Q: What surface of the target does the binder cover? The target is the regulatory protein TetR from Cyanobacteriota, and the binder is a nanobody, numbered sequentially along its chain.

Target sequence: MENKTALKILDVAQDMVRNRGYSAFSYADIAAEVGIRKASIHYHFASKDDLVRSLVQRYRANMSRDCDWISHYSERLDIRLMQFVGLYRDGLDKKQICLCAMLSADFAVLPEATKEEIQAFFQETETWLTELLQKGESNRLWACRPSAQAEAKGLIALLQGSQLIARSSANPAETFDNIVRPLLAAKFSLQY

Starting nanobody: QVQLVESGGGLVQAGGSLRLSCAASGFTLSNYINRWYRQAPGKEREWVAAIGRFGGFTYYADSVKGRFTISRDNAKNTVYLQMNSLKPEDTAVYYCNVLVVYGAPDEEDYWGQGTQVTVSA

The two are predicted to dock like this:
Amino acid sequence: MENKTALKILDVAQDMVRNRGYSAFSYADIAAEVGIRKASIHYHFASKDDLVRSLVQRYRANMSRDCDWISHYSERLDIRLMQFVGLYRDGLDKKQICLCAMLSADFAVLPEATKEEIQAFFQETETWLTELLQKGESNRLWACRPSAQAEAKGLIALLQGSQLIARSSANPAETFDNIVRPLLAAKFSLQY
Amino acid sequence: QVQLVESGGGLVQAGGSLRLSCAASGFTLSNYINRWYRQAPGKEREWVAAIGRFGGFTYYADSVKGRFTISRDNAKNTVYLQMNSLKPEDTAVYYCNVLVVYGAPDEEDYWGQGTQVTVSA
């Protein structure tokens, strides 16, 4: 129950970072949006670095949870891949992109602990996707060249880069789809 | 305060439809996986449907596939369960659930108070 204000702070801060990045928001901005004093934010998160590290930890854990749900409840490997790609489409109408991609643009100013969390996020995501792509290749759904791991790295980079291009356009979700859909269809025979 | 409030339950004849709503306050639903559960008299609570964060994916228990649809309106911070072709065995208290994941292993389930659905033959 004590975590309820912390959850609202995290939700608001996540939206701000996904839109503005690390450098362009302040505790004053969060306080105004949540309707609390800055001191209340400092009580829960002593510094901006502490807040941002907590955001990454939460985002990482929630990505893992999403991937677990996809694995457990989608039997078709092509549907799993489409659902994974769909995780990167969310928030684009608000010009929001992956938290870790936004923070990677500010990487030089991040504390080491936060850098480690971002690295873990990308490593865990790549590992999950590599396993999915490898299973699909083993089942003759697609070919991975030079490897499932290389394809997973490339796909994550494509999705992140497509978000960056899309967020700057007049129609972000449409722009994202127009970049990603033909490439996925050509490489993995996906429809989304 | 973090709160989940279900509504839309009631009495309906077999073959009928109901739409359940779960309005959330104190946090943003789309940051977490949202789920519907139900509990019939004398039975254990069972999972019915889930919707992923960021509007990504939906899942259903086999017993409700094709009849029930989960959806979310992010602007209203509300998750819905559209129940069509209702059967007497769908009679239960329906619960909204959100799994809040702070970081491994730190997670917490939030539950609504439940809403009764009764399907008469």

A: It covers a mostly helical face. CDR1 meets the target's D11, Q14 and R58, and CDR3 reaches L7 and the stretch from A61 to R65. CDR2 and nearby framework spread over D66, W69, Y73, Q83 and L87. All structures and binding outcomes here come from computation rather than experiment. Each variant is compared with its parent, the best design up to that point.

Q: What does Y32F in CDR1 do?

A: It is predicted to impair binding severely. The parent's Y32 hydrogen-bonds to the target's D11 and R58, and phenylalanine lacks its hydroxyl. That may matter in this particular parent, but the variant cannot be placed reliably, so the cause is uncertain. The starting design remains the parent.

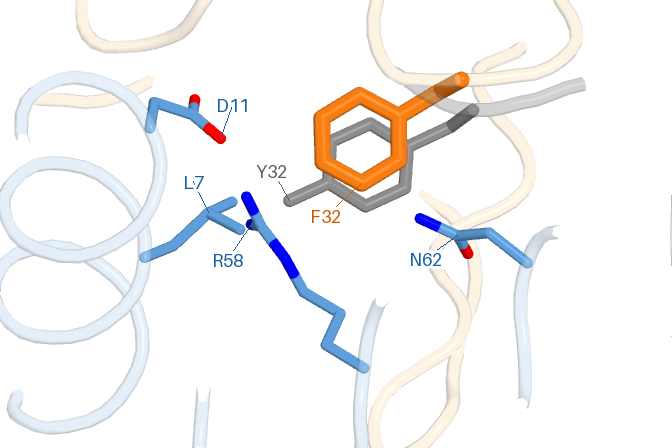
Y32F is shown with target L7, D11, R58 and N62, with the old side chain gray, the new one orange and target residues blue. Each close-up shows one of several predicted models, with close polar atoms joined by dashes; the text goes by what most predictions agree on, which may be fewer bonds.

Q: How about G52L in CDR2, with L99N and A104T in CDR3?

A: Computed binding goes up sharply. G52 has no lasting contact, whereas leucine rests against the target's D66, W69 and I70, plausibly filling a partly hydrophobic gap. N99 hydrogen-bonds to target R65, which L99 only leans on. A104 grazes target A61, while T104 has no steady partner. No mutation can take the credit alone, and all three pass into the new parent.

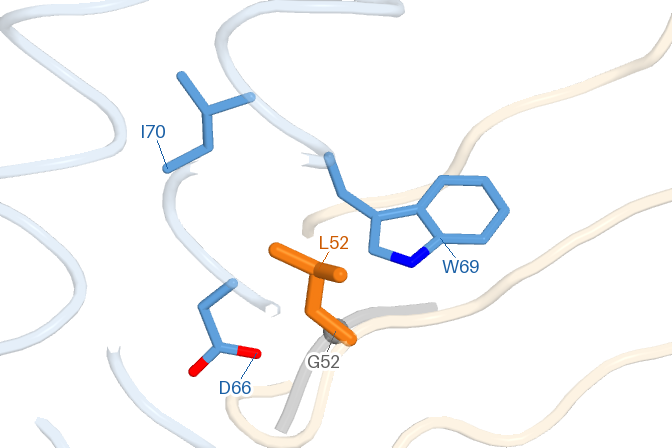
G52L is shown with target D66, W69 and I70.

Q: What about L52G together with Y102L in CDR3?

A: This variant scores far below the parent. Glycine gives up the leucine's contacts with target D66, W69 and I70, while L102 keeps the tyrosine's contact with target L7 but not N3. The binder's F57 and Y110 also lose target G86 and K4, respectively. The reopened gap at 52 is a likely cause, though it is not isolated. The parent stays.

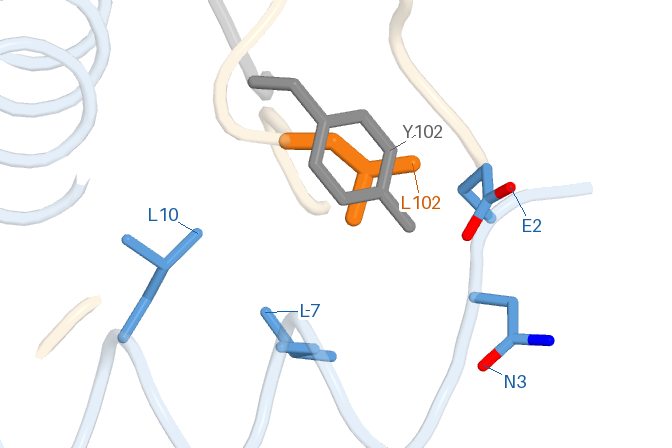
Y102L is shown with target E2, N3, L7 and L10.

Q: And G26L, L52R and V100I, one in each CDR?

A: The result is expected to be a much weaker binder, and the parent stands. Beforehand, G26 skims target K8, V100 touches L7, and L52 lies against D66, W69 and I70. The variant has no dependable placement. A long, charged arginine may fit poorly beside W69 and I70, but the other mutations could contribute.

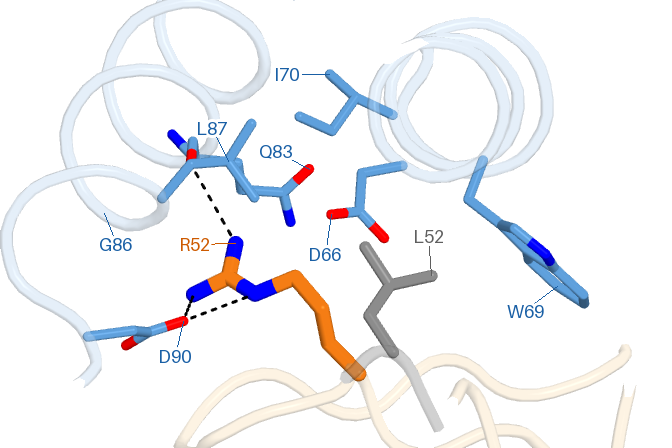
L52R is shown with target D66, W69, I70, Q83, G86, L87 and D90.

Q: What happens with G26E and R35Y in CDR1, plus Y59D in CDR2?

A: Computed binding drops steeply, so none is kept. In the parent, G26 is marginal and R35 touches target W69. The binder's Y59 lies against target W69 and Y73 and hydrogen-bonds to Q83. Aspartate would put a short, charged group on that aromatic patch, a plausible penalty, though the variant's position is too uncertain to confirm it.

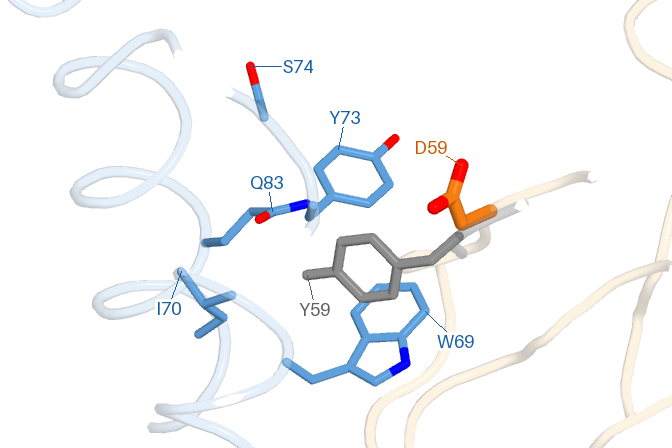
Y59D is shown with target W69, I70, Y73, S74 and Q83.

Q: How does Y32F fare with L52V and F57I in CDR2?

A: It scores below the parent, which is retained. F32 touches target L7 and R58 but lacks the tyrosine's hydrogen bonds. V52 keeps target D66 and W69 but misses I70, and I57 keeps Q83 while losing G86 and L87. The binder's Y59 gains a hydrogen bond to target S74, and Y110 loses K4. The smaller CDR2 side chains may cover too little hydrophobic surface.

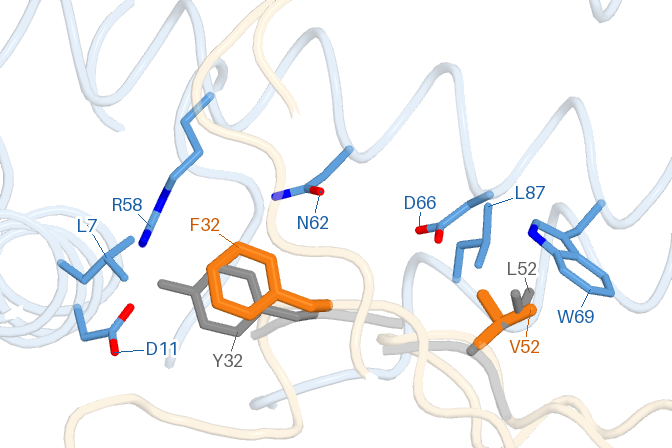
Y32F and L52V are shown with target L7, D11, R58, N62, D66, W69 and L87.

Q: And Y32F paired with Y102L?

A: The pair is predicted to improve binding, and this variant becomes the parent. F32 sits against target L7 and R58, without the hydrogen bonds to D11 and R58. L102 touches target N3 and L7, as the tyrosine does, and the binder's Y110 loses K4. These contacts do not explain the gain. Both mutations appear in earlier, lower-scoring variants, so their effects seem to depend on the accompanying residues.

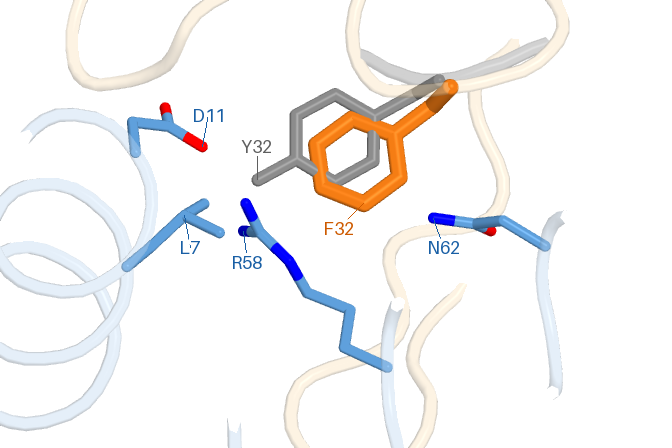
Y32F is shown with target L7, D11, R58 and N62.

Q: What does G103D in CDR3 do?

A: Computed binding goes down, and the mutation is dropped. Glycine just brushes target Q57, while aspartate touches target S54. The new contact may not repay the cost of bringing a charge to the interface or restricting a flexible loop.

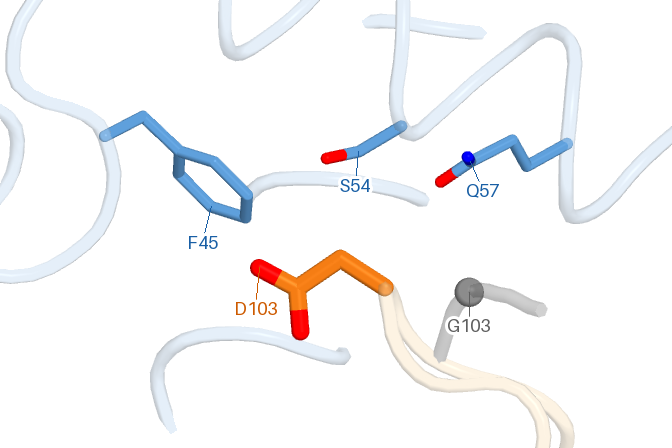
G103D is shown with target F45, S54 and Q57.

Q: What about F54H in CDR2 with V101Y in CDR3?

A: This is expected to be a weaker binder, leaving the parent unchanged. F54 touches the target's Y59, L87 and D90, but the more polar histidine retains only D90. Tyrosine at 101, despite its size, keeps target A61 and R65 and loses valine's contact with R58. Either loss could be responsible.

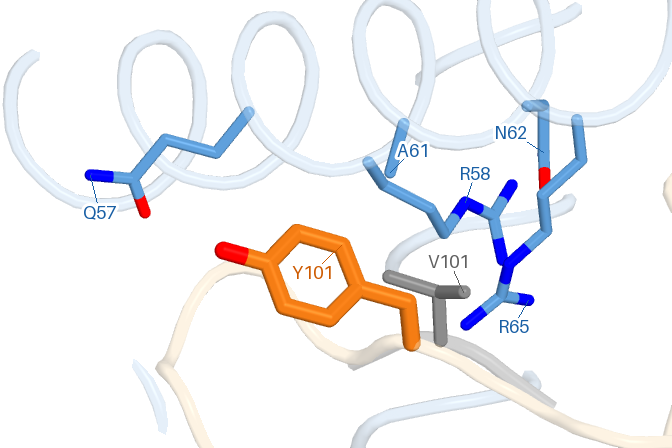
V101Y is shown with target Q57, R58, A61, N62 and R65.

Q: How do G26I, F57Q and T104H fare?

A: Together they are predicted to impair binding greatly, and the parent stays. I26 makes fuller contact than glycine with target K4 and K8, while H104 loses threonine's faint contact with Q57 and A61. Q57 on the binder hydrogen-bonds to the backbone of target Q83 but leaves G86 and L87. As with F57I, losing the ring's coverage may be costly.

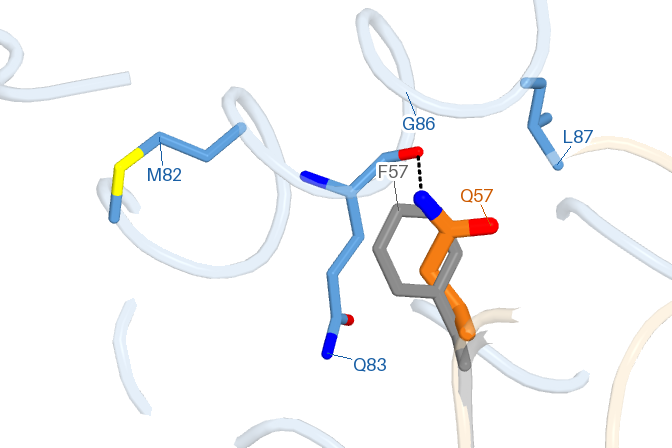
F57Q is shown with target M82, Q83, G86 and L87.

Q: And G55E in CDR2 with N99I?

A: The variant scores far below the parent and is set aside. G55 lies at the fringe of target G86 and D90, where glutamate finds no stable partner and might be repelled by D90. I99 still touches target R65 but cannot make asparagine's side-chain hydrogen bond. The binder's T28 and F32 also lose packing against target D11 and L7, respectively, suggesting a wider shift.

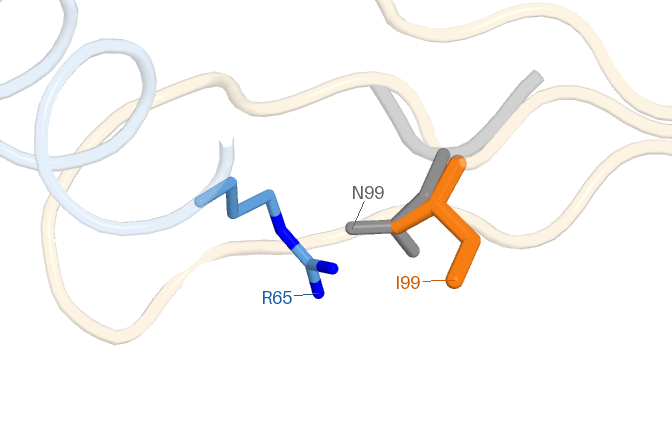
N99I is shown with target R65.

Q: What does F32L do?

A: Computed binding falls a long way, so F32 stays. The ring contacts target L7 and R58, whereas leucine holds neither, and the binder's N31 loses a backbone hydrogen bond to target N62. Hydrophobicity alone seems insufficient here. An aromatic ring probably supplies the reach and helps position CDR1.

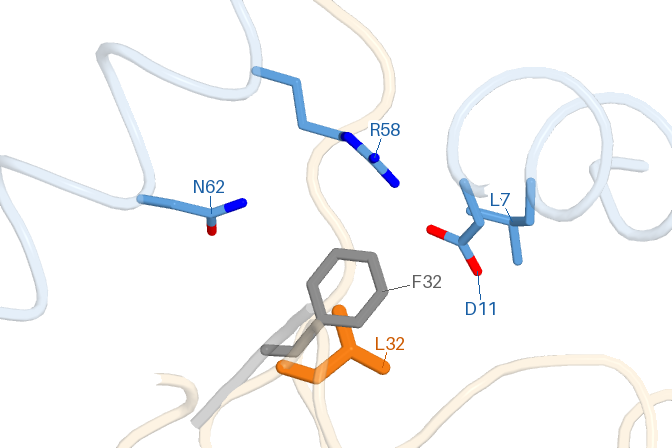
F32L is shown with target L7, D11, R58 and N62.

Q: How about N31V, F57S and V101D?

A: They are expected to make a much weaker binder, and none is carried forward. The parent's N31 hydrogen-bonds to target D11, Q14 and N62. F57 covers target Q83, G86 and L87, and V101 touches R58, A61 and R65. The mutations remove a polar side chain, a ring and a nonpolar contact together, and with no trustworthy placement their effects cannot be separated.

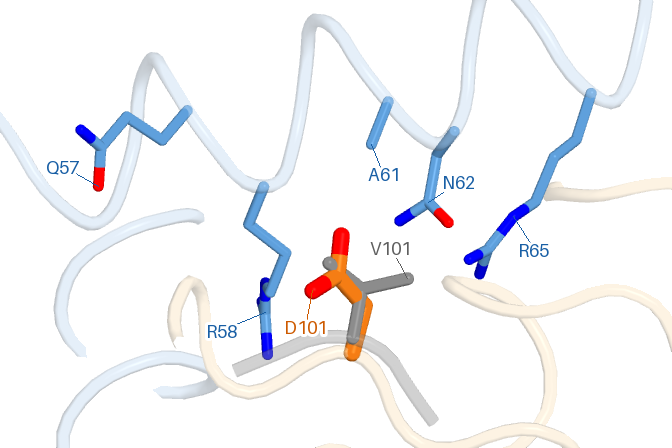
V101D is shown, with the variant laid onto the earlier design's pose, beside target Q57, R58, A61, N62 and R65.

Q: What happens with I33H in CDR1?

A: It is predicted to impair binding heavily, so I33 is retained. Isoleucine nestles against target R65 and W69. The histidine variant has no convincing bound arrangement, which suggests that a polar ring is a poor substitute for a branched hydrocarbon here.

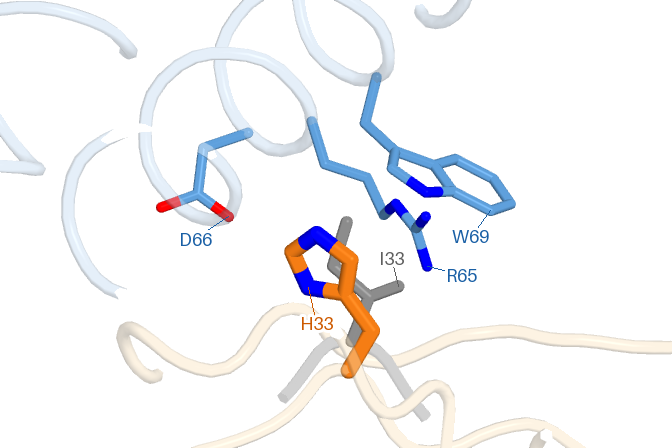
I33H is shown with target R65, D66 and W69.

Q: And L52V with Y110E in CDR3?

A: This scores far below the parent, which stands. L52 touches target D66, W69 and I70, and Y110 touches target L7, but the variant's contacts cannot be modelled confidently. Valine may again be too short, and glutamate would put a charge near a hydrophobic residue.

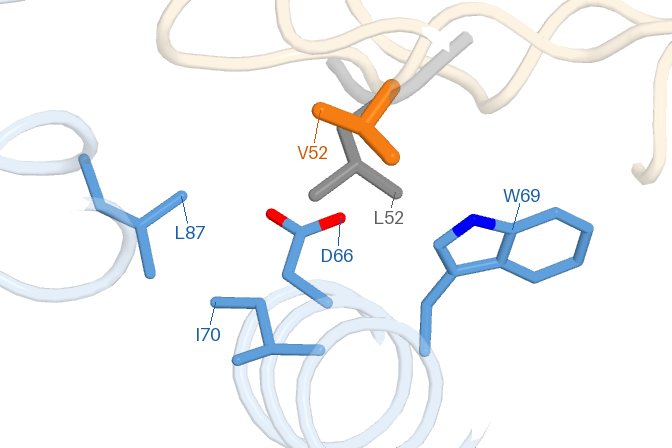
L52V is shown with target D66, W69, I70 and L87.

Q: What does R53A in CDR2 do?

A: Computed binding goes up, and the mutation is kept. R53 touches target N62 and forms a salt bridge with D66. A53 instead makes a backbone hydrogen bond to D66. The binder's F54 gains its own backbone hydrogen bond to D66, plus contacts with target N62 and M63. Removing the long arginine probably lets the loop settle closer, outweighing the lost salt bridge.

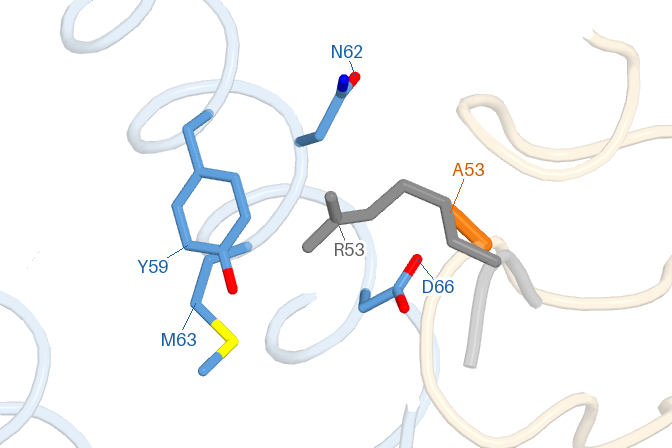
R53A is shown with target Y59, N62, M63 and D66.

Q: Which design comes out best overall?

A: The one carrying Y32F, G52L, R53A, L99N, Y102L and A104T. It scores far above the start, with a confidently predicted interface.

Final sequence: QVQLVESGGGLVQAGGSLRLSCAASGFTLSNFINRWYRQAPGKEREWVAAILAFGGFTYYADSVKGRFTISRDNAKNTVYLQMNSLKPEDTAVYYCNVNVVLGTPDEEDYWGQGTQVTVSA

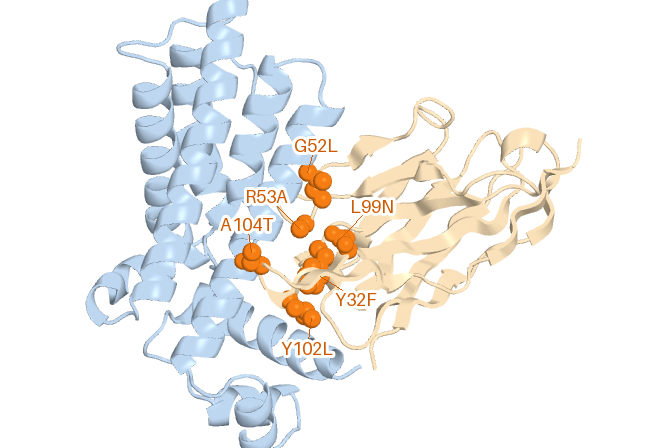
The whole final complex is shown with the target pale blue, the binder pale orange and side chains that differ from the start as orange spheres.

Q: What does this target want from a binder?

A: The predictions favor close packing around target W69, supplied by the binder's I33, R35, W47, A50, L52 and Y59, with leucine at 52 reaching target I70. They favor phenylalanines at binder positions 54 and 57 near target L87, and a small residue at 53, where the backbone can bond to target D66.

Around target L7, the favored design has an aromatic ring at binder position 32 and aliphatic side chains at 100 and 102, while V101 covers target R58 and A61. Polar partners complete the interface: the binder's N31 bonds to target D11 and Q14, and its N99 and E107 engage target R65.

The clearest things to avoid, each tested alone, are leucine at binder position 32, histidine at 33 and aspartate at 103. Combined mutations also argue, less directly, against shrinking or charging 52, replacing the rings at 54, 57 and 59, and losing the hydrogen bond at 99.